# Side-chain changes in a nanobody against a DUF3892 domain-containing protein

The target was a DUF3892 domain-containing protein from Micromonosporaceae. Its site consisted mainly of β-strands, with adjoining loops, and mixed charged, aromatic and aliphatic side chains.

Target sequence: MSVTTRQDQMVDPTPATDKKNVESAVVEGRTLELRVGNINGVQHVWTRLTEPKPGDVIWIERTTDGGAHWKAFGKRTITAGGRNYTDALRTDPSDQVRMRAHTDLKDGDAYQTAPF

Starting nanobody (VHH): DVQLVESGGGLVQPGGSLRLSCAASGRIFSSYNMGWFRQAPGKEREFIGAINRDTGKKYYALSEYGRFTISRDNSKNTLYLQMNSLRPEDTAVYYCAATRDDSMSMSDLYEYWGQGTLVTVSS

Backbone model:
């Protein structure tokens, strides 16, 4: 039985196709990105932080109620030479389901993108 | 019992600047994370940014990237929102709010709210 299609199931976006940024901003020398791509024909989003410093934290947030409540997923502390992106969540065609990228910089402030 | 009072709203032209103030009781200022939200007509309340009460660490929404800055003055128990390069889409009622929860971007976890101050950006 496969559970890979559940909306709250996270997957590794490394093999995703057609990857691009849907939100991006430079913050304190890093670039916080909300990435989109296709995994087995299904659109997914995840958070990436380029030029990170060790100790920077990233995650992705999702709403299923049009932005009234947000849940955090995939929290990761970035290590030297380590992965700089979260696992991915599938999107949904409903305008009630949106995601945003989030970072908490070790020696700086915290930031969230506009939702997608 | 009034705990939070916003001021500084008004009419401003595109490209202009405003500084909003939120006067808080000493109990709120010392014991709660404080943040700024806004709500345009017909829209959901939107998180702008917040400051953690203990560390002073700031959290920002990047829709206003580089234009809005949060600060506080502990001697005056006052939270500030500096808004630069204002655009018509920034027109909204701006709210100061306080929460004990570390999830500072989630509006329904905020226990105290000011009555709001209107900012109108009109060309």
């Amino acid at each position: 039985m496969s559970v890979t299609t559940r909306q709250d199931q996270m997957v590794d976006p490394t093999p995703a196709t057609d990857k691009k940024n849907v939100e991006s901003a430079v913050v304190e020398g890093r670039t916080l990105e909300l990435r989109v791509g296709n995994i087995n024909g299904v659109q997914h989003v995840w958070t990436r932080l380029t030029e990170p410093k060790p100790g920077d934290v990233i995650w992705i947030e999702r709403t299923t109620d049009g932005g009234a409540h947000w849940k955090a997923f995939g929290k990761r502390t970035i290590t030297a030479g380590g992965r700089n992106y979260t696992d991915a969540l599938r999107t949904d065609p409903s305008d009630q389901v949106r995601m945003r990228a989030h970072t908490d910089l070790k020696d700086g402030d915290a930031y969230q993108t506009a939702p997608f | 019992d009034v705990q939070l009072v916003e001021s500084g709203g008004g009419l401003v032209q595109p490209g202009g600047s405003l500084r909003l103030s939120c006067a808080a009781s000493g109990r709120i200022f010392s014991s709660y994370n404080m943040g700024w939200f806004r709500q345009a007509p017909g829209k959901e309340r939107e998180f702008i940014g917040a400051i953690n009460r203990d560390t002073g660490k700031k959290y920002y929404a990047l829709s206003e990237y580089g234009r809005f800055t949060i600060s506080r003055d502990n001697s005056k128990n006052t939270l500030y929102l500096q808004m630069n390069s204002l655009r018509p889409e920034d027109t909204a009622v701006y709210y100061c709010a306080a929460t004990r929860d570390d999830s500072m971007s989630m509006s329904d976890l905020y226990e105290y709210w000011g009555q709001g101050t209107l900012v109108t950006v009109s060309s």

All structures and changes in binding described here were computed, not measured. Numbering is sequential along each chain and follows no antibody scheme.

In the starting model, the binder's CDR2 and adjacent framework paired backbone to backbone with target A110 and Q112, while CDR3 met target H69, W70 and R100. Each round was made from, and compared with, the working design, meaning the best design up to that point.

## Round 1: M106I

M106I was predicted to leave the binder about as potent as the working design and was not kept. In CDR3, methionine had rested against target W70, which isoleucine only grazed, and binder Y59 lost contact with target H102. The methionine's packing therefore seemed to contribute little.

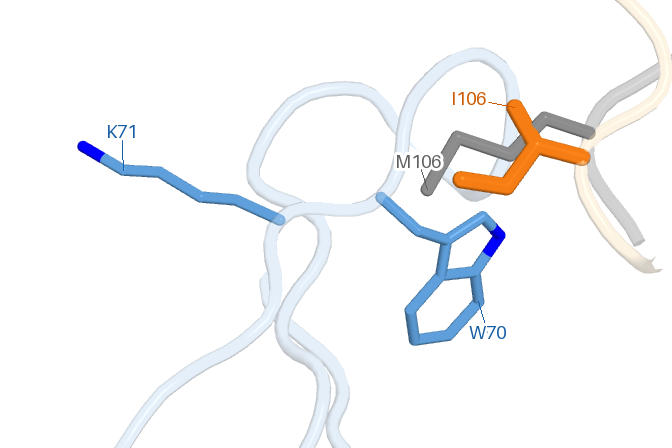
M106I beside target W70 and K71, with the old side chain gray, the new one orange and target residues blue. In every panel, a dashed line is a polar contact in that particular model; the text counts only contacts that most of the models share.

## Round 2: K57D

Owing to K57D, the modelled complex weakened greatly, and the change was discarded. This CDR2 lysine had lain against target D104 and D109, forming a salt bridge with D104 and hydrogen bonds to the target backbone at L105 and G108. The variant could not be placed reliably. Aspartate probably failed to replace those bonds while bringing negative charge to an acidic patch.

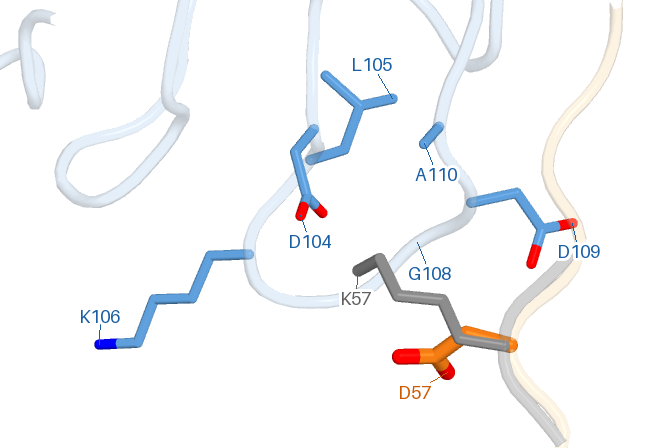
K57D, laid onto the earlier pose, near target D104, L105, G108 and D109.

## Round 3: K57E

The model indicated that K57E severely weakened the interface, so lysine stayed. No dependable binding arrangement emerged. Glutamate reaches farther than aspartate, but would likewise be expected to repel target D104 and cannot donate hydrogen bonds to backbone carbonyls.

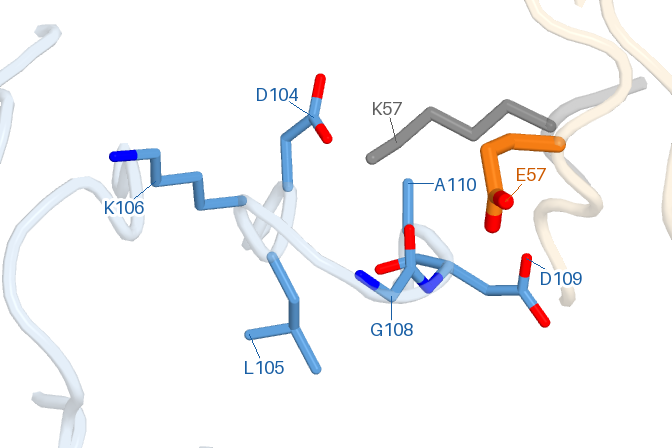
K57E, superimposed on the earlier pose, near target D104, L105, G108 and D109.

## Round 4: Y59T

Introducing Y59T increased the binder's predicted affinity, and the variant became the working design. The CDR2 tyrosine had touched target H102 and A110, whereas threonine touched only A110. A compact, β-branched residue favors strand geometry and may have fitted better beside the paired backbones.

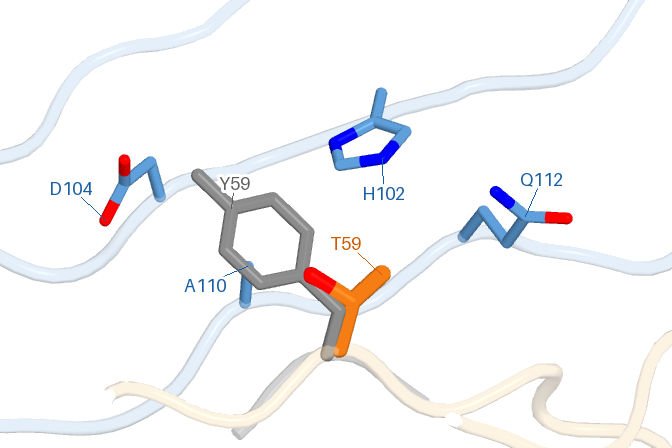
Y59T with target H102, D104, A110 and Q112.

## Round 5: K57Y

The K57Y variant appeared, by prediction, to bind far less strongly than the working design and was dropped. Its position on the target was uncertain. A neutral ring cannot reproduce lysine's salt bridge to target D104, suggesting that avoiding negative charge was not enough here.

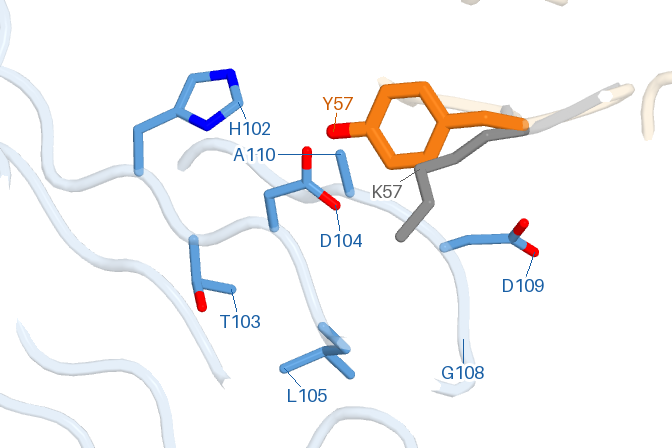
K57Y, overlaid on the earlier pose, near target H102, D104, L105 and D109.

## Round 6: K57H, T59I and M106I

Computed affinity after K57H, T59I and M106I stood far below that of the working design, and none was retained. Histidine still touched target D104 and D109 and hydrogen-bonded to D104, but lacked lysine's salt bridge and its bonds to the target backbone. Binder I59 reached target H102 as well as A110, binder I106 kept contact with target W70, and binder L62 lost target V27. Removing the lysine was a plausible cause, although this round did not isolate it.

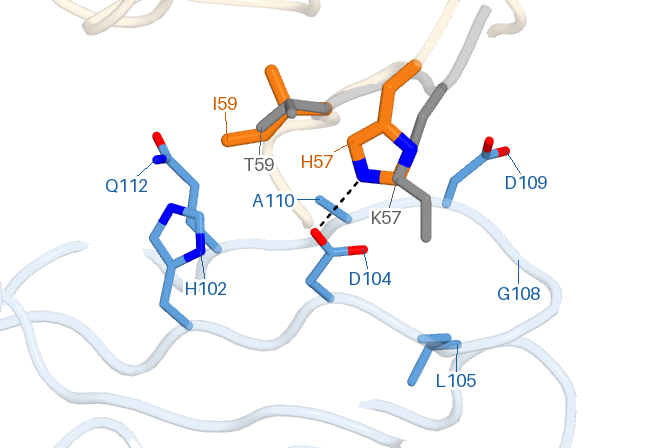
K57H and T59I with target H102, D104, D109 and A110.

## Round 7: K57L

K57L was predicted to render the binder much less potent and was rejected. The model settled on no reliable placement. Leucine offers hydrocarbon, as lysine's stem does, so the result pointed to the charged tip, which had bonded to target D104, L105 and G108, as the important feature.

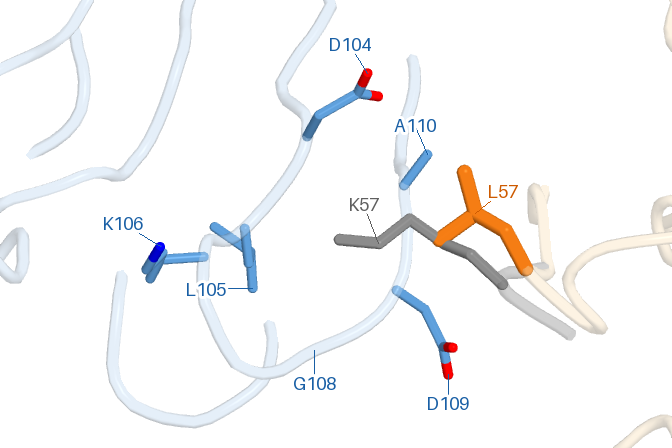
K57L with target D104, L105, G108 and D109.

## Round 8: D102S

With D102S, the modelled complex stayed about as stable as before, and the working design was unchanged. Neither residue at this CDR3 position made lasting contact with the target, which may explain why removing the charge mattered little.

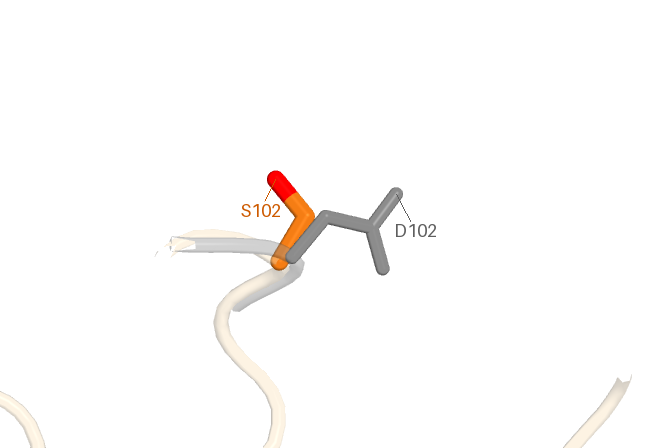
D102S, with no target residue near enough to be drawn.

## Round 9: D108E

According to the model, D108E left the interface about as strong, and it was not adopted. The CDR3 aspartate had both touched and hydrogen-bonded to target H69. The longer glutamate kept the contact without the bond, while binder A61 gained contact with target Q112. That hydrogen bond was apparently dispensable or compensated.

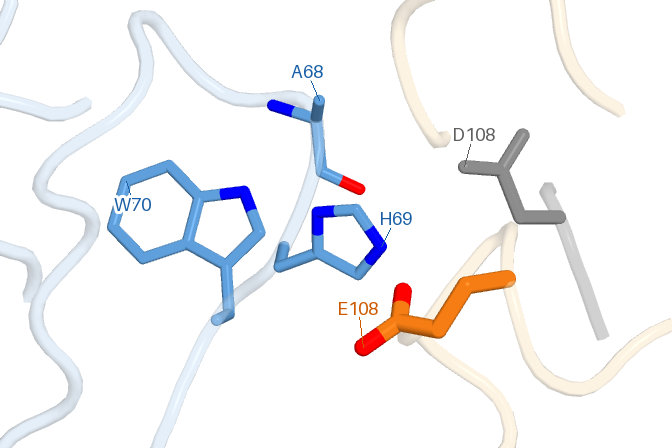
D108E beside target A68, H69 and W70.

## Round 10: S105R

Introducing S105R sharply decreased predicted affinity, so serine remained. This CDR3 serine had hydrogen-bonded to target R100. Arginine formed a salt bridge with target E61 and both touched and hydrogen-bonded to target H102, but brought its positive charge close to R100. Repulsion and the lost serine bond probably outweighed the new contacts.

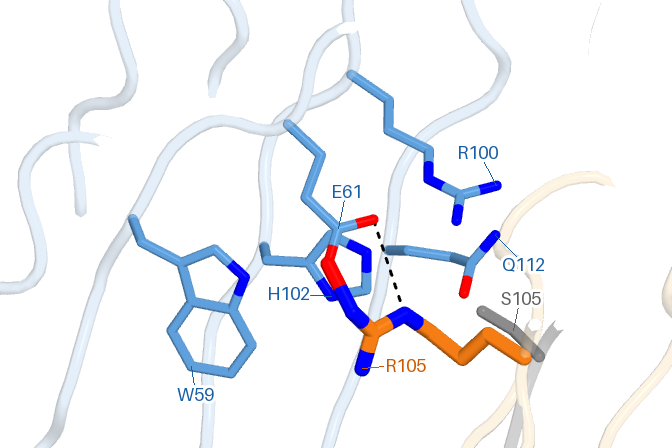
S105R among target W59, E61, R100 and H102.

## Round 11: S105E, M106K and D108Q

The variant carrying S105E, M106K and D108Q seemed in the model to bind far less strongly and was set aside. Binder E105 lost the bond to target R100 and approached the like-charged target E61. Binder K106 replaced packing against target W70 with a bond to its backbone, and binder Q108 gave up the bond to target H69, merely brushing it and A68. No single change could be blamed, but with opposite target charges nearby, position 105 may suit neither sign.

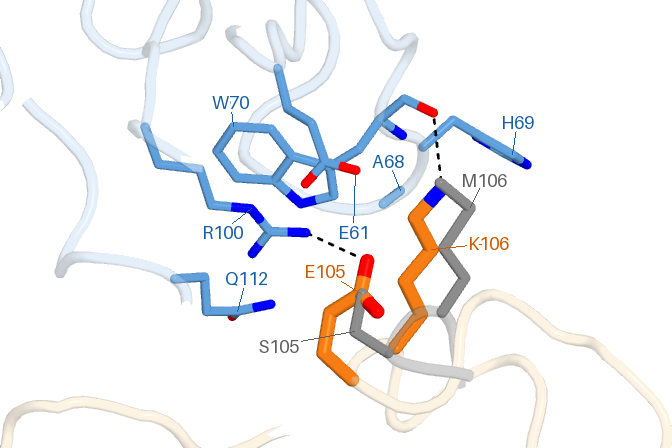
S105E and M106K with target E61, H69, W70 and R100.

## Round 12: L109P

Predicted affinity after L109P stood above that of the working design, and the change was carried forward. The CDR3 leucine had made no persistent target contact, whereas proline lay against target H69. Binder S107 gained a hydrogen bond to target R100, binder D108 moved its bond from target H69 to the W70 backbone, and binder Y60 met target D109. The backbone bond from binder K58 to target D109 disappeared, as did the packing of binder M106 against target W70. Proline's restricted backbone may have held the loop in a more suitable shape.

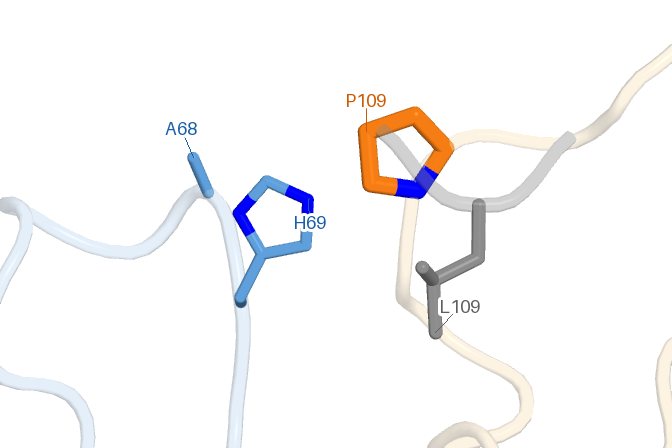
L109P near target A68 and H69, with the old binder laid onto the new pose.

## Round 13: T59M

T59M was predicted to make the binder far less potent, and threonine was kept. Methionine extended beyond target A110 to H102, Y111 and Q112, and binder M104 gained contact with target W59. However, binder Y60 lost target D109, and binder D108 lost both target H69 and the W70 backbone. The longer side chain may have gained its contacts by disturbing the wider fit.

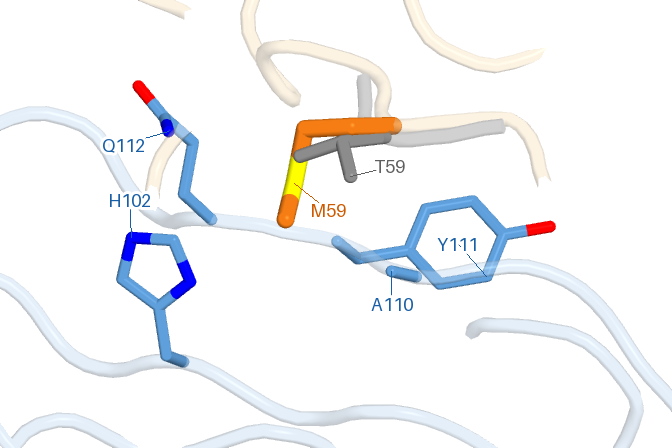
T59M with target H102, A110, Y111 and Q112.

## Round 14: D108A

Owing to D108A, the computed complex weakened, and the change was discarded. Alanine kept neither aspartate's contact with target H69 nor its bond to the W70 backbone. Binder S105 also lost its bond to target R100, suggesting that the aspartate helped position the neighboring part of CDR3.

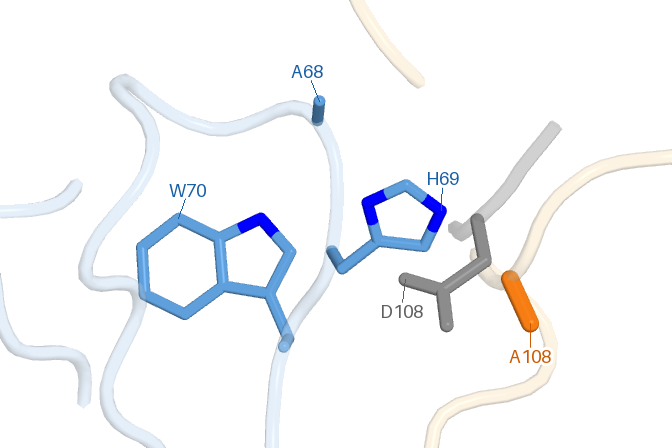
D108A beside target A68, H69 and W70.

## Round 15: S107K

The model indicated that S107K weakened the interface, so it was not retained. The CDR3 serine had bonded to target R100, whereas lysine lay against target A68. Binder S105 also lost its bond to R100, and the contacts of binder K58, Y60, M106 and D108 reverted to their pattern before L109P. A long, positive side chain near target R100 probably disfavored the newer arrangement.

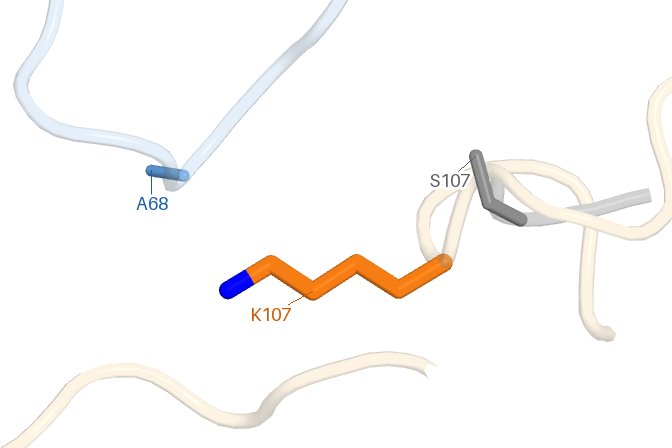
S107K near target A68, with the old binder superimposed on the new pose.

## Round 16: T59W

Introducing T59W decreased predicted affinity, and threonine again stayed. Tryptophan, like threonine, touched only target A110. Binder K58 regained its backbone bond to target D109, but binder Y60 and D108 lost the same contacts as with T59M. Bulk here seemed unfavorable, although size alone did not explain why methionine fared worse.

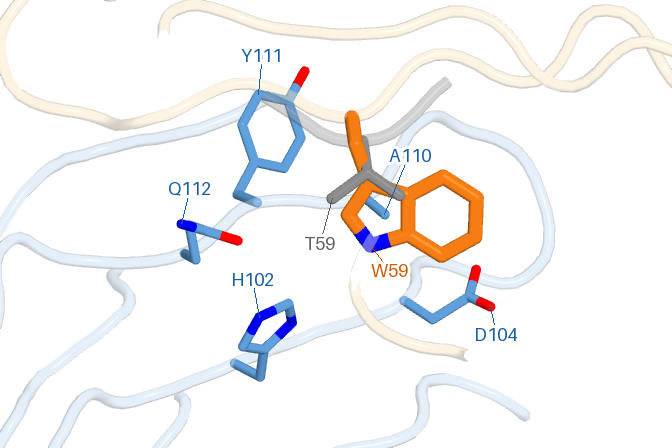
T59W with target H102, A110, Y111 and Q112.

## Round 17: K58R, D101R and M104E

The variant combining K58R, D101R and M104E appeared, by prediction, to bind more strongly and became the working design. In CDR2, R58 preserved lysine's packing against target D109 and backbone pairing with target A110, and added a salt bridge to D109. In CDR3, E104 touched target K71 and hydrogen-bonded to the backbone of target A72, where methionine had made no lasting contact. Binder position 101 had no steady partner before or after. Either set of new contacts could have helped, but the changes were not tested separately.

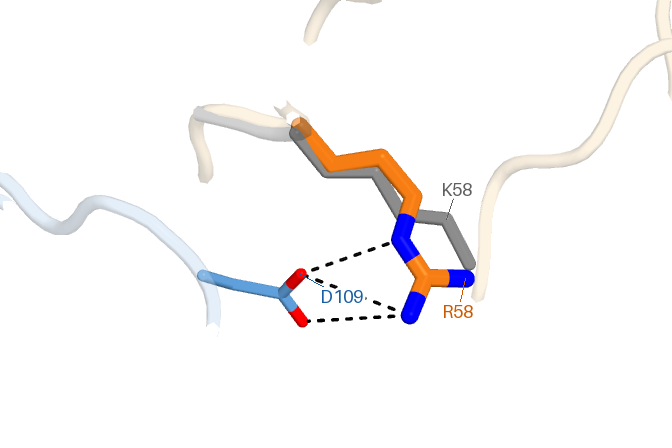
K58R beside target D109.

## The design with K58R, Y59T, D101R, M104E and L109P

The best design combined the changes from rounds 4, 12 and 17. It was predicted to bind far better than the starting nanobody, and its interface was modelled with confidence.

Final sequence: DVQLVESGGGLVQPGGSLRLSCAASGRIFSSYNMGWFRQAPGKEREFIGAINRDTGKRTYALSEYGRFTISRDNSKNTLYLQMNSLRPEDTAVYYCAATRRDSESMSDPYEYWGQGTLVTVSS

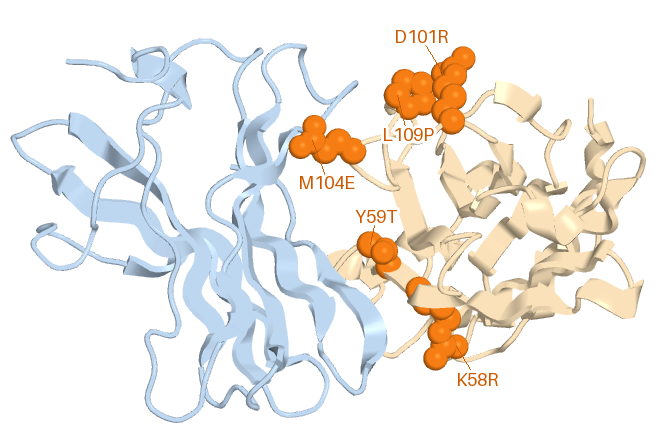
The whole final complex, with the target pale blue, the binder pale orange and side chains differing from the start as orange spheres.

## What the predictions favored

The predictions favored a binder whose residues 58, 60 and 62 paired with the target backbone at A110 and Q112, with binder L62 against a largely hydrophobic patch including target V27, L32 and Y111. Lysine was strongly preferred at binder position 57, where it engaged target D104 and the nearby backbone. A compact threonine suited position 59.

In CDR3, the preferred residues were small, neutral serines at 105 and 107 facing target R100, an acidic residue at 108 beside target H69 and W70, and proline at 109. Binder R58, R101 and E104 were favored as a group, while binder positions 102 and 106 tolerated the single changes tried.

The predictions argued against acidic, aromatic or aliphatic replacements for binder K57, large residues at 59, arginine and possibly glutamate at 105, lysine at 107, and shortening D108 to alanine.